# Tuning a nanobody loop against a cold-shock domain

The target is a cold-shock domain (CSD) protein, from a family of small beta barrels known for binding single-stranded nucleic acids.

Target sequence: MTTGTVKKLVSDRGFGFITADDGKDYFFHRDGLDRSLDFDRLSGGEKVTFEVESSPRGPRAAKVSAA

The site is a face of the barrel where the target's Phe15, Phe17 and Phe27 lie on beta strands. Around them sit Lys8, Lys24, Asp25 and Arg60, along with loops carrying Arg13 and the Arg57–Gly58–Pro59 stretch. The binder is a 126-residue nanobody.

Starting binder: QVQLVESGGGSVQAGGSLRLSCAASGNLSSFKLLGWFRQAPGKEREGVAALRTSDGSTYYADSVKGRFTVSLDNAKNTVYLQMNSLKPEDTALYYCAASNIFFRDHVYFEEIYDYWGQGTQVTVSA

Computed backbone of the complex, before any changes:
Amino acid sequence: MTTGTVKKLVSDRGFGFITADDGKDYFFHRDGLDRSLDFDRLSGGEKVTFEVESSPRGPRAAKVSAA
Amino acid sequence: QVQLVESGGGSVQAGGSLRLSCAASGNLSSFKLLGWFRQAPGKEREGVAALRTSDGSTYYADSVKGRFTVSLDNAKNTVYLQMNSLKPEDTALYYCAASNIFFRDHVYFEEIYDYWGQGTQVTVSA
């Protein structure tokens, strides 16, 4: 489990970025949010927990939950 | 609305060189990130090279480092991919793309790119 803050949202395309507490950025898709979060209600700054998902394309977050 | 058109593809023997061009109908320097992707037959599309417009920083996939160079010519509004020491595994349809989003570790996430060209074919014979 990794903790971070929603930093960037691209609401019309259904994704965003989380900055983890270590300063690293993680991509997330709206489908990767759990039921504790509603993508359409995110505005940036929300504290979240997530699982790191290794990807050849770069760091990605899965199972994103309200912290 | 930006239209991207790749050119410069073709057939070449292994060890040869090609330069791809990507012309745009809108100002390329107004984007934050310009990228080159490729898709070989039967494979998923992959990032090859990218350029951050604000400072000219360049990014390369490990498979092309030292052989490929991405550059932007603002006067011609064109981004280039110089491909040297070509190998048969470089055979692919090559796309240019533009994004208004930049994160250093995500330059190859296709999701961040708003505009894509139709692709130009590069074929490298053994």
């Amino acid at each position: 489990m990794t903790t971070g803050t929603v930093k960037k949202l691209v609401s019309d395309r259904g994704f965003g970025f989380i900055t983890a507490d270590d300063g690293k950025d993680y991509f997330f898709h709206r489908d990767g949010l759990d039921r504790s979060l509603d993508f359409d209600r995110l505005s940036g700054g929300e504290k979240v927990t997530f699982e790191v998902e290794s990807s050849p394309r770069g760091p990605r977050a899965a199972k994103v939950s309200a912290a | 609305q930006v239209q991207l058109v790749e050119s410069g593809g073709g057939s070449v023997q292994a060890g040869g060189s090609l330069r791809l061009s990507c012309a745009a109908s809108g100002n390329l320097s107004s984007f934050k990130l310009l990228g080159w992707f490729r898709q070989a037959p039967g494979k998923e599309r992959e990032g090859v090279a990218a350029l951050r417009t604000s400072d000219g920083s360049t990014y390369y996939a490990d498979s092309v480092k030292g052989r490929f160079t991405v550059s932007l010519d603002n006067a011609k509004n064109t981004v280039y991919l110089q491909m040297n020491s070509l190998k048969p595994e470089d055979t692919a349809l090559y796309y240019c793309a533009a994004s208004n989003i930049f994160f250093r570790d995500h330059v190859y996430f296709e999701e961040i790119y708003d505009y894509w060209g139709q692709g130009t074919q590069v074929t490298v014979s053994a």

Numbering runs sequentially along each chain, without an antibody numbering scheme. Every mutation falls in the binder's third hypervariable loop, CDR3, and residues numbered above 100 always belong to the binder. All structures and outcomes here are computed predictions, with no experimental check. Each trial builds on, and is compared with, the best design so far, called the baseline.

## The aromatic face and its rim

Trial 1. What happens with phenylalanine in place of Ile112?

Result: The mutation is predicted to weaken binding greatly. Ile112 rests against the target's Phe15 and Phe17, and with phenylalanine there is no reliable bound structure. An extra ring might seem a natural partner for those two, but it may be too bulky for the space.

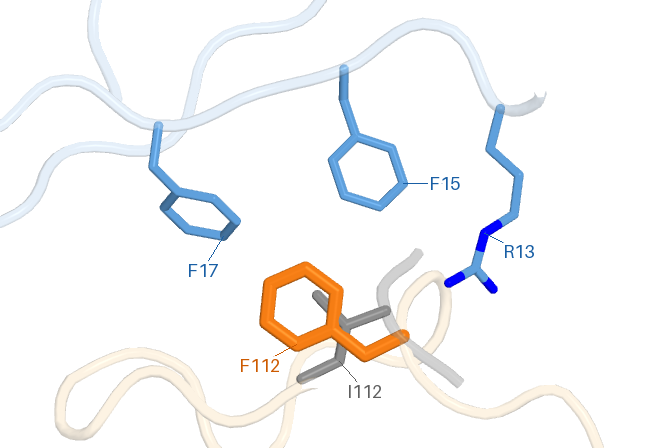
Phenylalanine in place of Ile112 near target Arg13, Phe15 and Phe17, with the old side chain gray, the new one orange and the target's residues blue. Here and below, any dashes link polar atoms that lie close in one sampled model; the text goes by what most predictions agree on, which may be fewer bonds.

Trial 2. What about arginine in place of Asp105, with aspartate in place of Glu110?

Result: Predicted binding is improved, and the pair enters the baseline. Arg105 keeps the old contact with target Pro59 and also lies along Lys24, despite their like charges. Position 110 only grazes target Arg57 before and after, while Phe103 loses contact with target Lys7. Arginine's longer reach may help, but the trial cannot separate the two mutations.

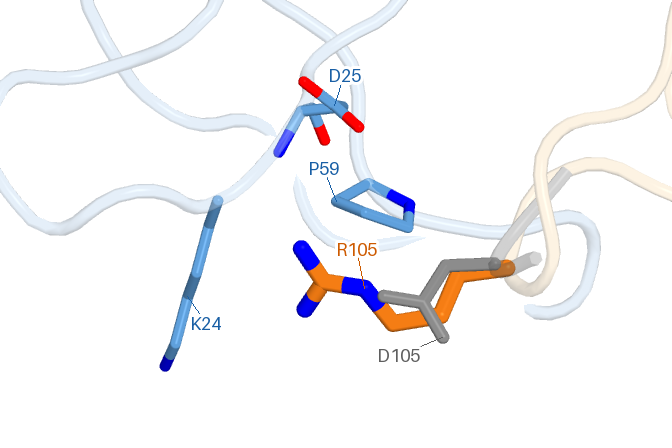
Arginine in place of Asp105, with target Lys24, Asp25 and Pro59.

## The middle of CDR3 and the target's Pro59 loop

Trial 3. How does the binder fare with tyrosine in place of Phe103, asparagine in place of His106, threonine in place of Tyr108 and aspartate in place of Glu111?

Result: It is predicted to bind far more weakly, and has no dependable pose. In the baseline, Phe103 and His106 share target Phe17 and Asp25, while Glu111 lies on Phe15 and Phe27 and forms a salt bridge with Arg57. Tyr108 is peripheral. With so much altered, no single mutation can take the blame.

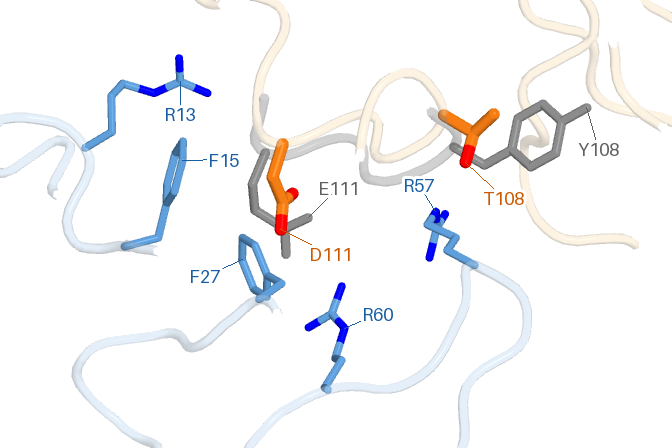
Aspartate in place of Glu111 and threonine in place of Tyr108, with target Arg13, Phe15, Phe27, Arg57 and Arg60.

Trial 4. What comes of aspartate in place of His106 and histidine in place of Phe109?

Result: Predicted binding is sharply reduced, leaving the placement uncertain. His106 hydrogen-bonds to the backbone of target Pro59, and Phe109 covers target Phe27, Arg57, Gly58 and Arg60. Aspartate could bring a negative charge near target Asp25, and histidine offers a less oily surface than phenylalanine. Either might contribute.

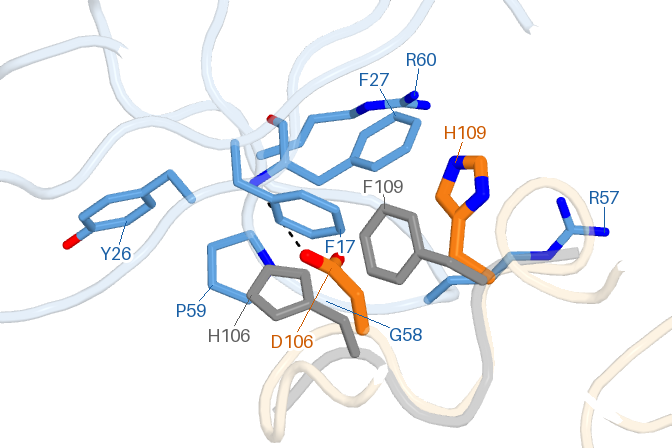
Histidine in place of Phe109 and aspartate in place of His106, with target Phe17, Phe27 and Arg57 through Arg60.

Trial 5. What if tyrosine goes in place of each of His106, Phe109 and Asp114, with glycine in place of Glu111?

Result: The combination is computed to be highly unfavorable, and no convincing complex emerges. It removes the side chains that form salt bridges with target Arg57 (Glu111) and Arg13 (Asp114), while enlarging both rings beside the Pro59 loop. Crowding, lost packing and lost charge are all possible causes.

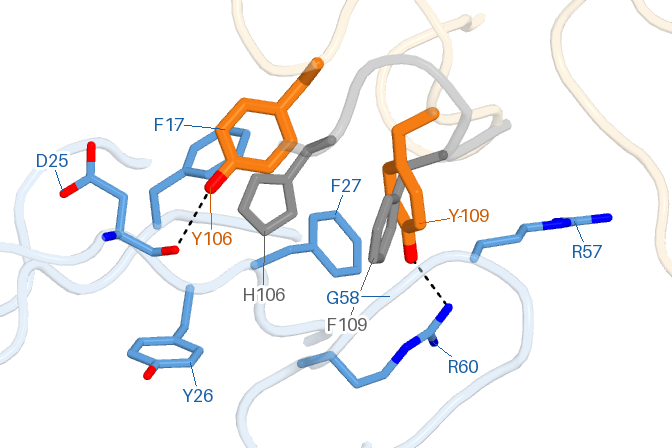
Tyrosine in place of both His106 and Phe109, with target Phe17, Asp25, Phe27, Arg57 and Arg60.

Trial 6. What follows from threonine in place of Ile101, proline in place of Phe103, leucine in place of Phe109 and alanine in place of Ile112?

Result: These mutations are predicted to weaken binding severely, with no settled pose. The original side chains together cover the target's Phe15, Phe17 and Phe27. Every replacement is smaller, so too little nonpolar surface may remain, and proline could also reshape the loop.

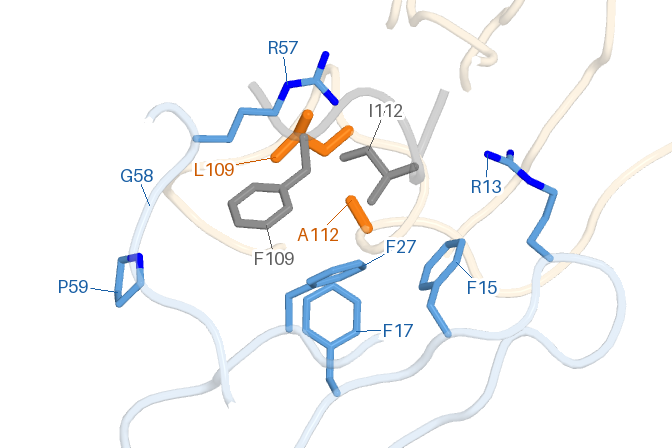
Leucine in place of Phe109 and alanine in place of Ile112, with target Phe15, Phe17, Phe27 and Arg57.

Trial 7. And methionine in place of Ile101, asparagine in place of His106, arginine in place of Ile112 and threonine in place of Asp114?

Result: Predicted binding drops steeply, and the model cannot place the binder with confidence. Arginine puts a charge where Ile112 meets target Phe15 and Phe17, and the side chains that bond to target Pro59 and Arg13 are replaced too. Their separate effects are unknown.

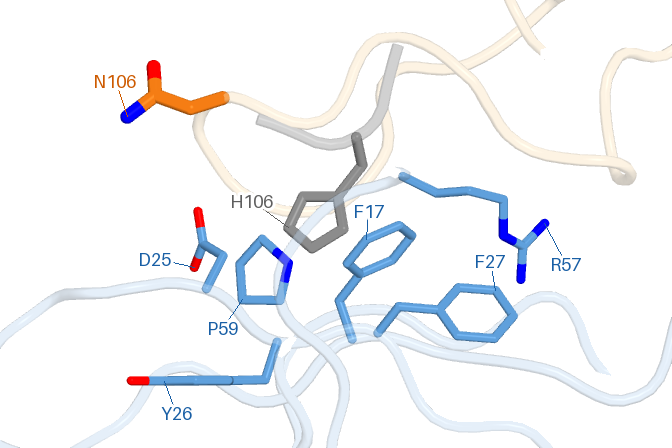
Asparagine in place of His106, overlaid on the earlier design's pose, with target Phe17, Asp25, Phe27 and Pro59.

Trial 8. What does phenylalanine in place of His106 do on its own?

Result: This variant is predicted to bind much more weakly, without a trustworthy pose. His106 fits against target Phe17, Asp25 and Pro59. Phenylalanine keeps a flat ring, but it is larger and has no nitrogen to hydrogen-bond with the Pro59 backbone. A ring alone appears insufficient.

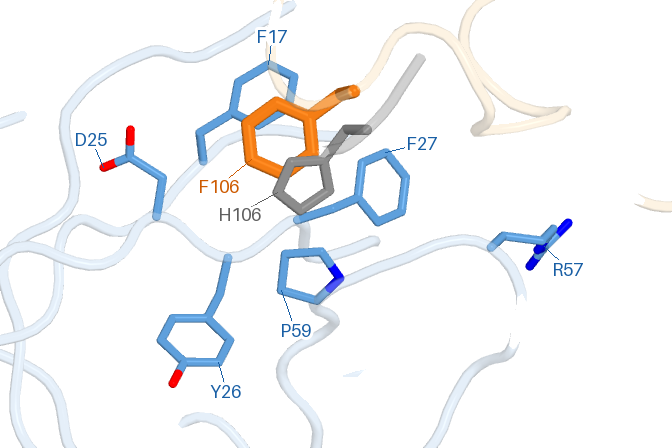
Phenylalanine in place of His106, with target Phe17, Asp25, Phe27 and Pro59.

Trial 9. How about leucine in place of His106, with tyrosine in place of Phe109?

Result: The pair is computed to be very unfavorable, and its binding position is unresolved. Leucine's side chain cannot supply the hydrogen bond to target Pro59, which may be explanation enough. The effect of tyrosine's added hydroxyl near target Phe27 remains unknown.

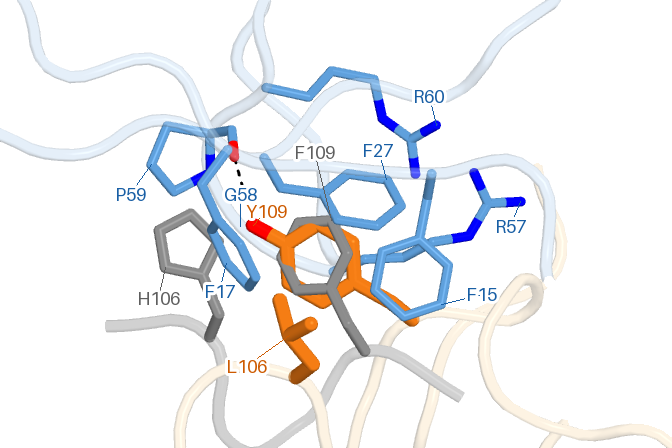
Tyrosine in place of Phe109 and leucine in place of His106, with target Phe17, Phe27, Arg57 and Pro59.

Trial 10. What is the effect of leucine in place of Ile101 and methionine in place of Glu111?

Result: Predicted binding is greatly reduced, with no credible docking. Leucine is a modest change to the side chain touching target Phe15. Methionine has roughly glutamate's reach but lacks the charge that pairs with target Arg57, making it the likelier, though unproven, cause.

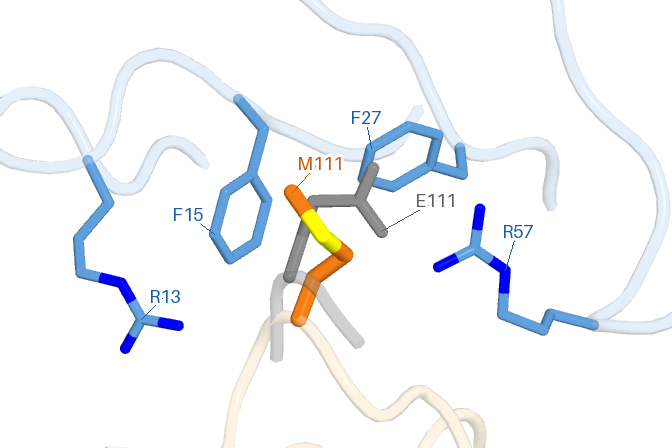
Methionine in place of Glu111, with target Arg13, Phe15, Phe27 and Arg57.

Trial 11. What does asparagine in place of His106 do alone?

Result: It is predicted to weaken binding substantially. Asn106 still touches target Phe17 and hydrogen-bonds to the backbone of Phe27, but loses Asp25 and Pro59. Arg105 also leaves Pro59, and Glu111 loses its salt bridge with target Arg57.

New contacts appear, from Ile101 to target Val10 and Phe17 and from the binder's framework Arg45 to Arg57, but apparently do not compensate. Histidine may help seat the whole loop.

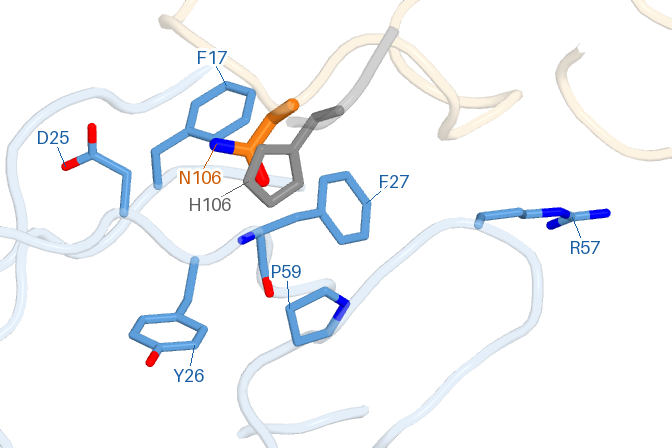
Asparagine in place of His106, with target Phe17, Asp25, Phe27, Arg57 and Pro59.

## The charged edges and the residues between them

Trial 12. What happens with alanine in place of Asp114?

Result: The design is predicted to bind more tightly and becomes the baseline. Asp114's salt bridge with target Arg13 gives way to a glancing contact, and Tyr113's backbone loses its hydrogen bond to the same arginine. These losses do not explain the gain. Exposed salt bridges often contribute little, since water competes for both partners.

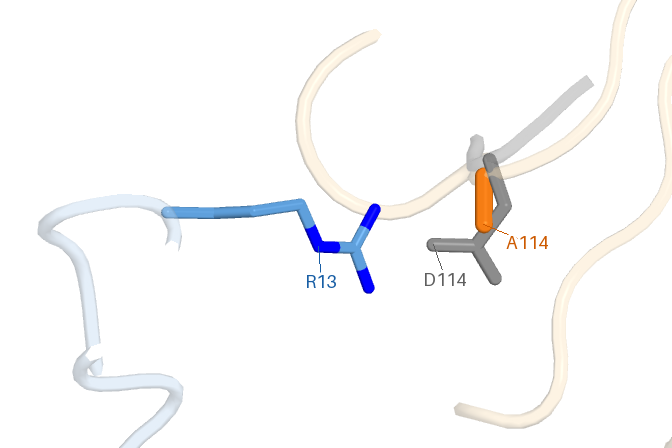
Alanine in place of Asp114, with target Arg13.

Trial 13. What about arginine in place of Phe103?

Result: Predicted binding is reduced. Arginine keeps the contacts with target Lys8 and Phe17 and forms a salt bridge with Asp25. Glu111 also pairs with target Arg60, and the backbones of Ile112 and Tyr113 bond to Arg13, but Ile112 comes off Phe17. Nonpolar packing around Phe17 seems to be worth more than the added polar contacts.

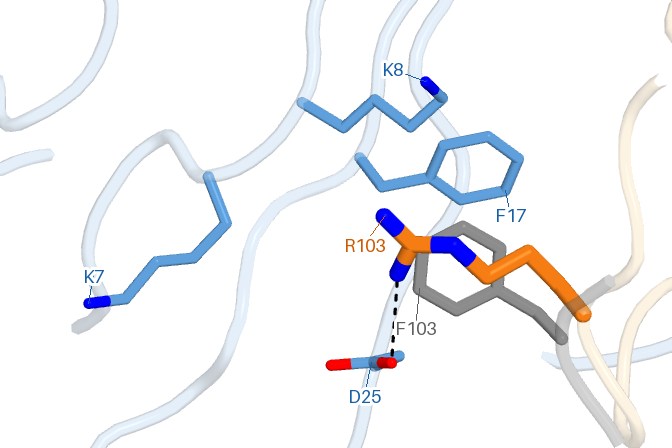
Arginine in place of Phe103, with target Lys7, Lys8, Phe17 and Asp25.

Trial 14. How does glutamate in place of Arg104 fare?

Result: Predicted binding is essentially unchanged, and the baseline keeps arginine. Neither side chain makes a lasting contact with the target, which probably explains why reversing the charge matters so little.

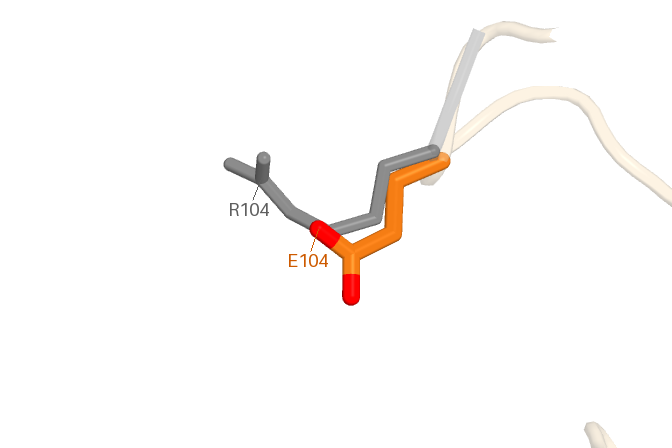
Glutamate in place of Arg104, with no target residue close enough to draw.

Trial 15. What does asparagine in place of His106 do now that the baseline carries Ala114?

Result: Once more it is computed to be strongly unfavorable, this time without a reliable pose. In this baseline, His106 hydrogen-bonds to the backbones of both target Phe27 and Pro59. With phenylalanine also faring poorly, the position seems to need a compact ring and polar atoms together.

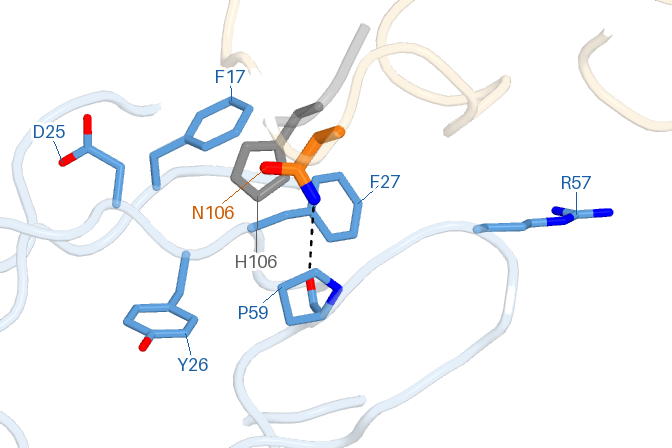
Asparagine in place of His106, with target Phe17, Asp25, Tyr26, Phe27 and Pro59.

Trial 16. What comes of leucine in place of Glu111?

Result: The variant is predicted to bind far more weakly, and its pose is uncertain. Here Glu111 lies across target Phe15 and Phe27, and its backbone bonds to Arg13. Leucine could in principle do both, so the contacts give no clear explanation. Glutamate's unbranched shape and negative charge may suit an aromatic patch ringed by arginines.

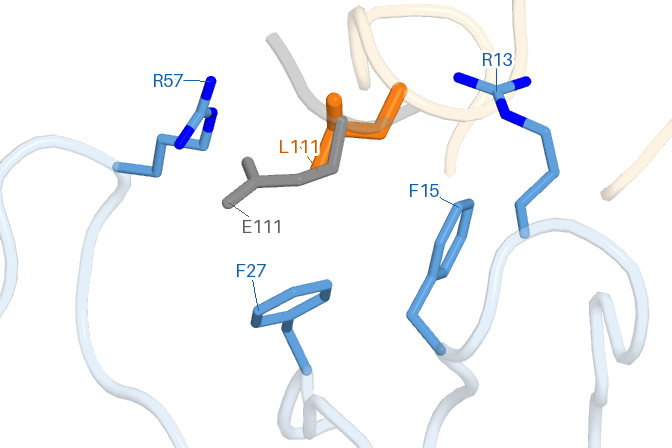
Leucine in place of Glu111, with target Arg13, Phe15, Phe27 and Arg57.

## CDR3 around the target's Phe15 and Arg57

Trial 17. What happens with leucine in place of both Ile101 and Phe109, glutamate in place of Arg104 and proline in place of Ala114?

Result: The set is predicted to strengthen binding, and all of it enters the baseline. Leu101 still meets target Phe15, Glu104 stays clear of the target, and Pro114 only brushes Arg13. Leu109 keeps target Phe27 but gives up Arg57 and Gly58. Meanwhile His106 gains Gly58, and Ile112 loses Phe15.

Proline may stiffen the loop, or the smaller Leu109 may let it settle, but neither is tested alone. Both leucines are tolerated here, which points toward their companion mutations in trials 6 and 10.

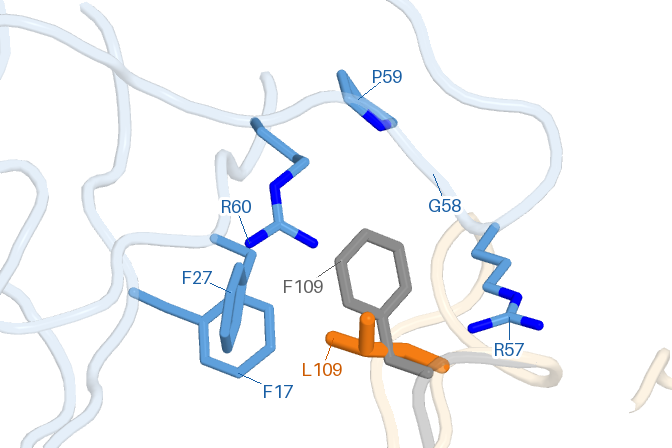
Leucine in place of Phe109, with target Phe17, Phe27 and Arg57 through Arg60.

Trial 18. What about serine in place of Tyr108 and asparagine in place of Tyr113?

Result: Predicted binding is heavily reduced, and no firm pose is found. Tyr108 only skims target Arg57, as Tyr113 does Arg13, so direct contacts do not account for the loss. One or both rings may support the shape of CDR3.

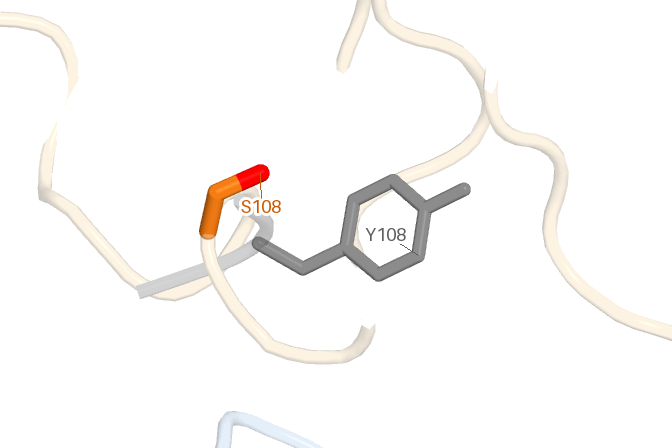
Serine in place of Tyr108, overlaid on the earlier design's pose, with no target residue close enough to draw.

Trial 19. What follows from lysine in place of Arg105 and arginine in place of Tyr108?

Result: The pair is predicted to weaken binding greatly, leaving the complex ill defined. Arg105 rests on target Lys24 and Pro59 and hydrogen-bonds to the Asp25 backbone, an arrangement lysine may not reproduce. Arg108 could also repel target Arg57 or deprive the loop of a supporting ring. The causes cannot be separated.

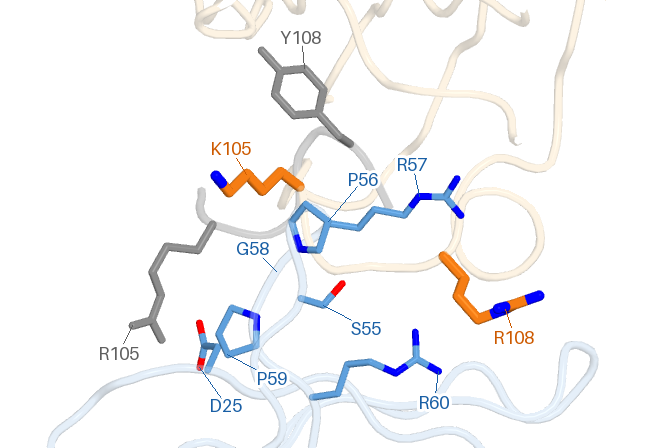
Lysine in place of Arg105 and arginine in place of Tyr108, overlaid on the earlier design's pose, with target Asp25 and Ser55 through Arg60.

## The whole interface

The best design is the one from trial 17. It differs from the start by Leu101, Glu104, Arg105, Leu109, Asp110 and Pro114, and is predicted to bind far more tightly, with a confidently modelled interface.

Final binder: QVQLVESGGGSVQAGGSLRLSCAASGNLSSFKLLGWFRQAPGKEREGVAALRTSDGSTYYADSVKGRFTVSLDNAKNTVYLQMNSLKPEDTALYYCAASNLFFERHVYLDEIYPYWGQGTQVTVSA

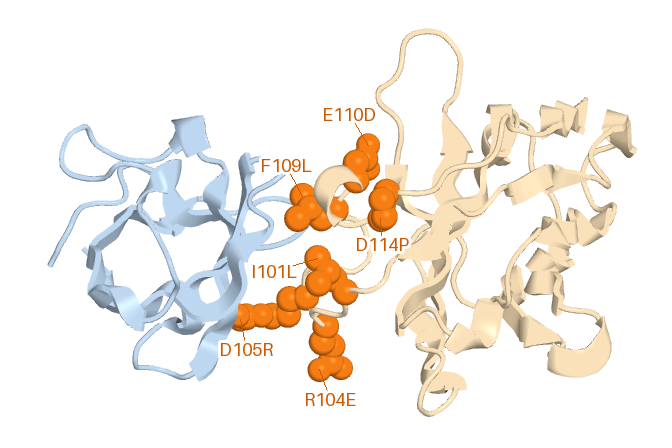
The final complex, with the target pale blue, the binder pale orange and the side chains that differ from the start as orange spheres.

The predictions favor a CDR3 that covers the target's aromatic face with well-fitted nonpolar side chains: Leu101 on Phe15, Phe103 and Ile112 on Phe17, and Leu109 on Phe27. Within that face, they favor histidine at 106, packing against Phe17 and bonding to the Pro59 backbone, and glutamate at 111, lying across Phe15 and Phe27.

At the rim, the favored design has Arg105 reaching the backbone of target Asp25, Asp110 pairing with Arg57, and the binder's framework Arg45 bonding to Arg57 through its backbone. Position 104 accepts either charge, and a small neutral residue at 114 does better than the aspartate that pairs with target Arg13.

The predictions argue against replacing His106 or Glu111, enlarging Ile112 to phenylalanine, or trading Phe103's ring for a salt bridge. They also suggest keeping Tyr108 and Tyr113, although neither is tested alone and both make little contact with the target.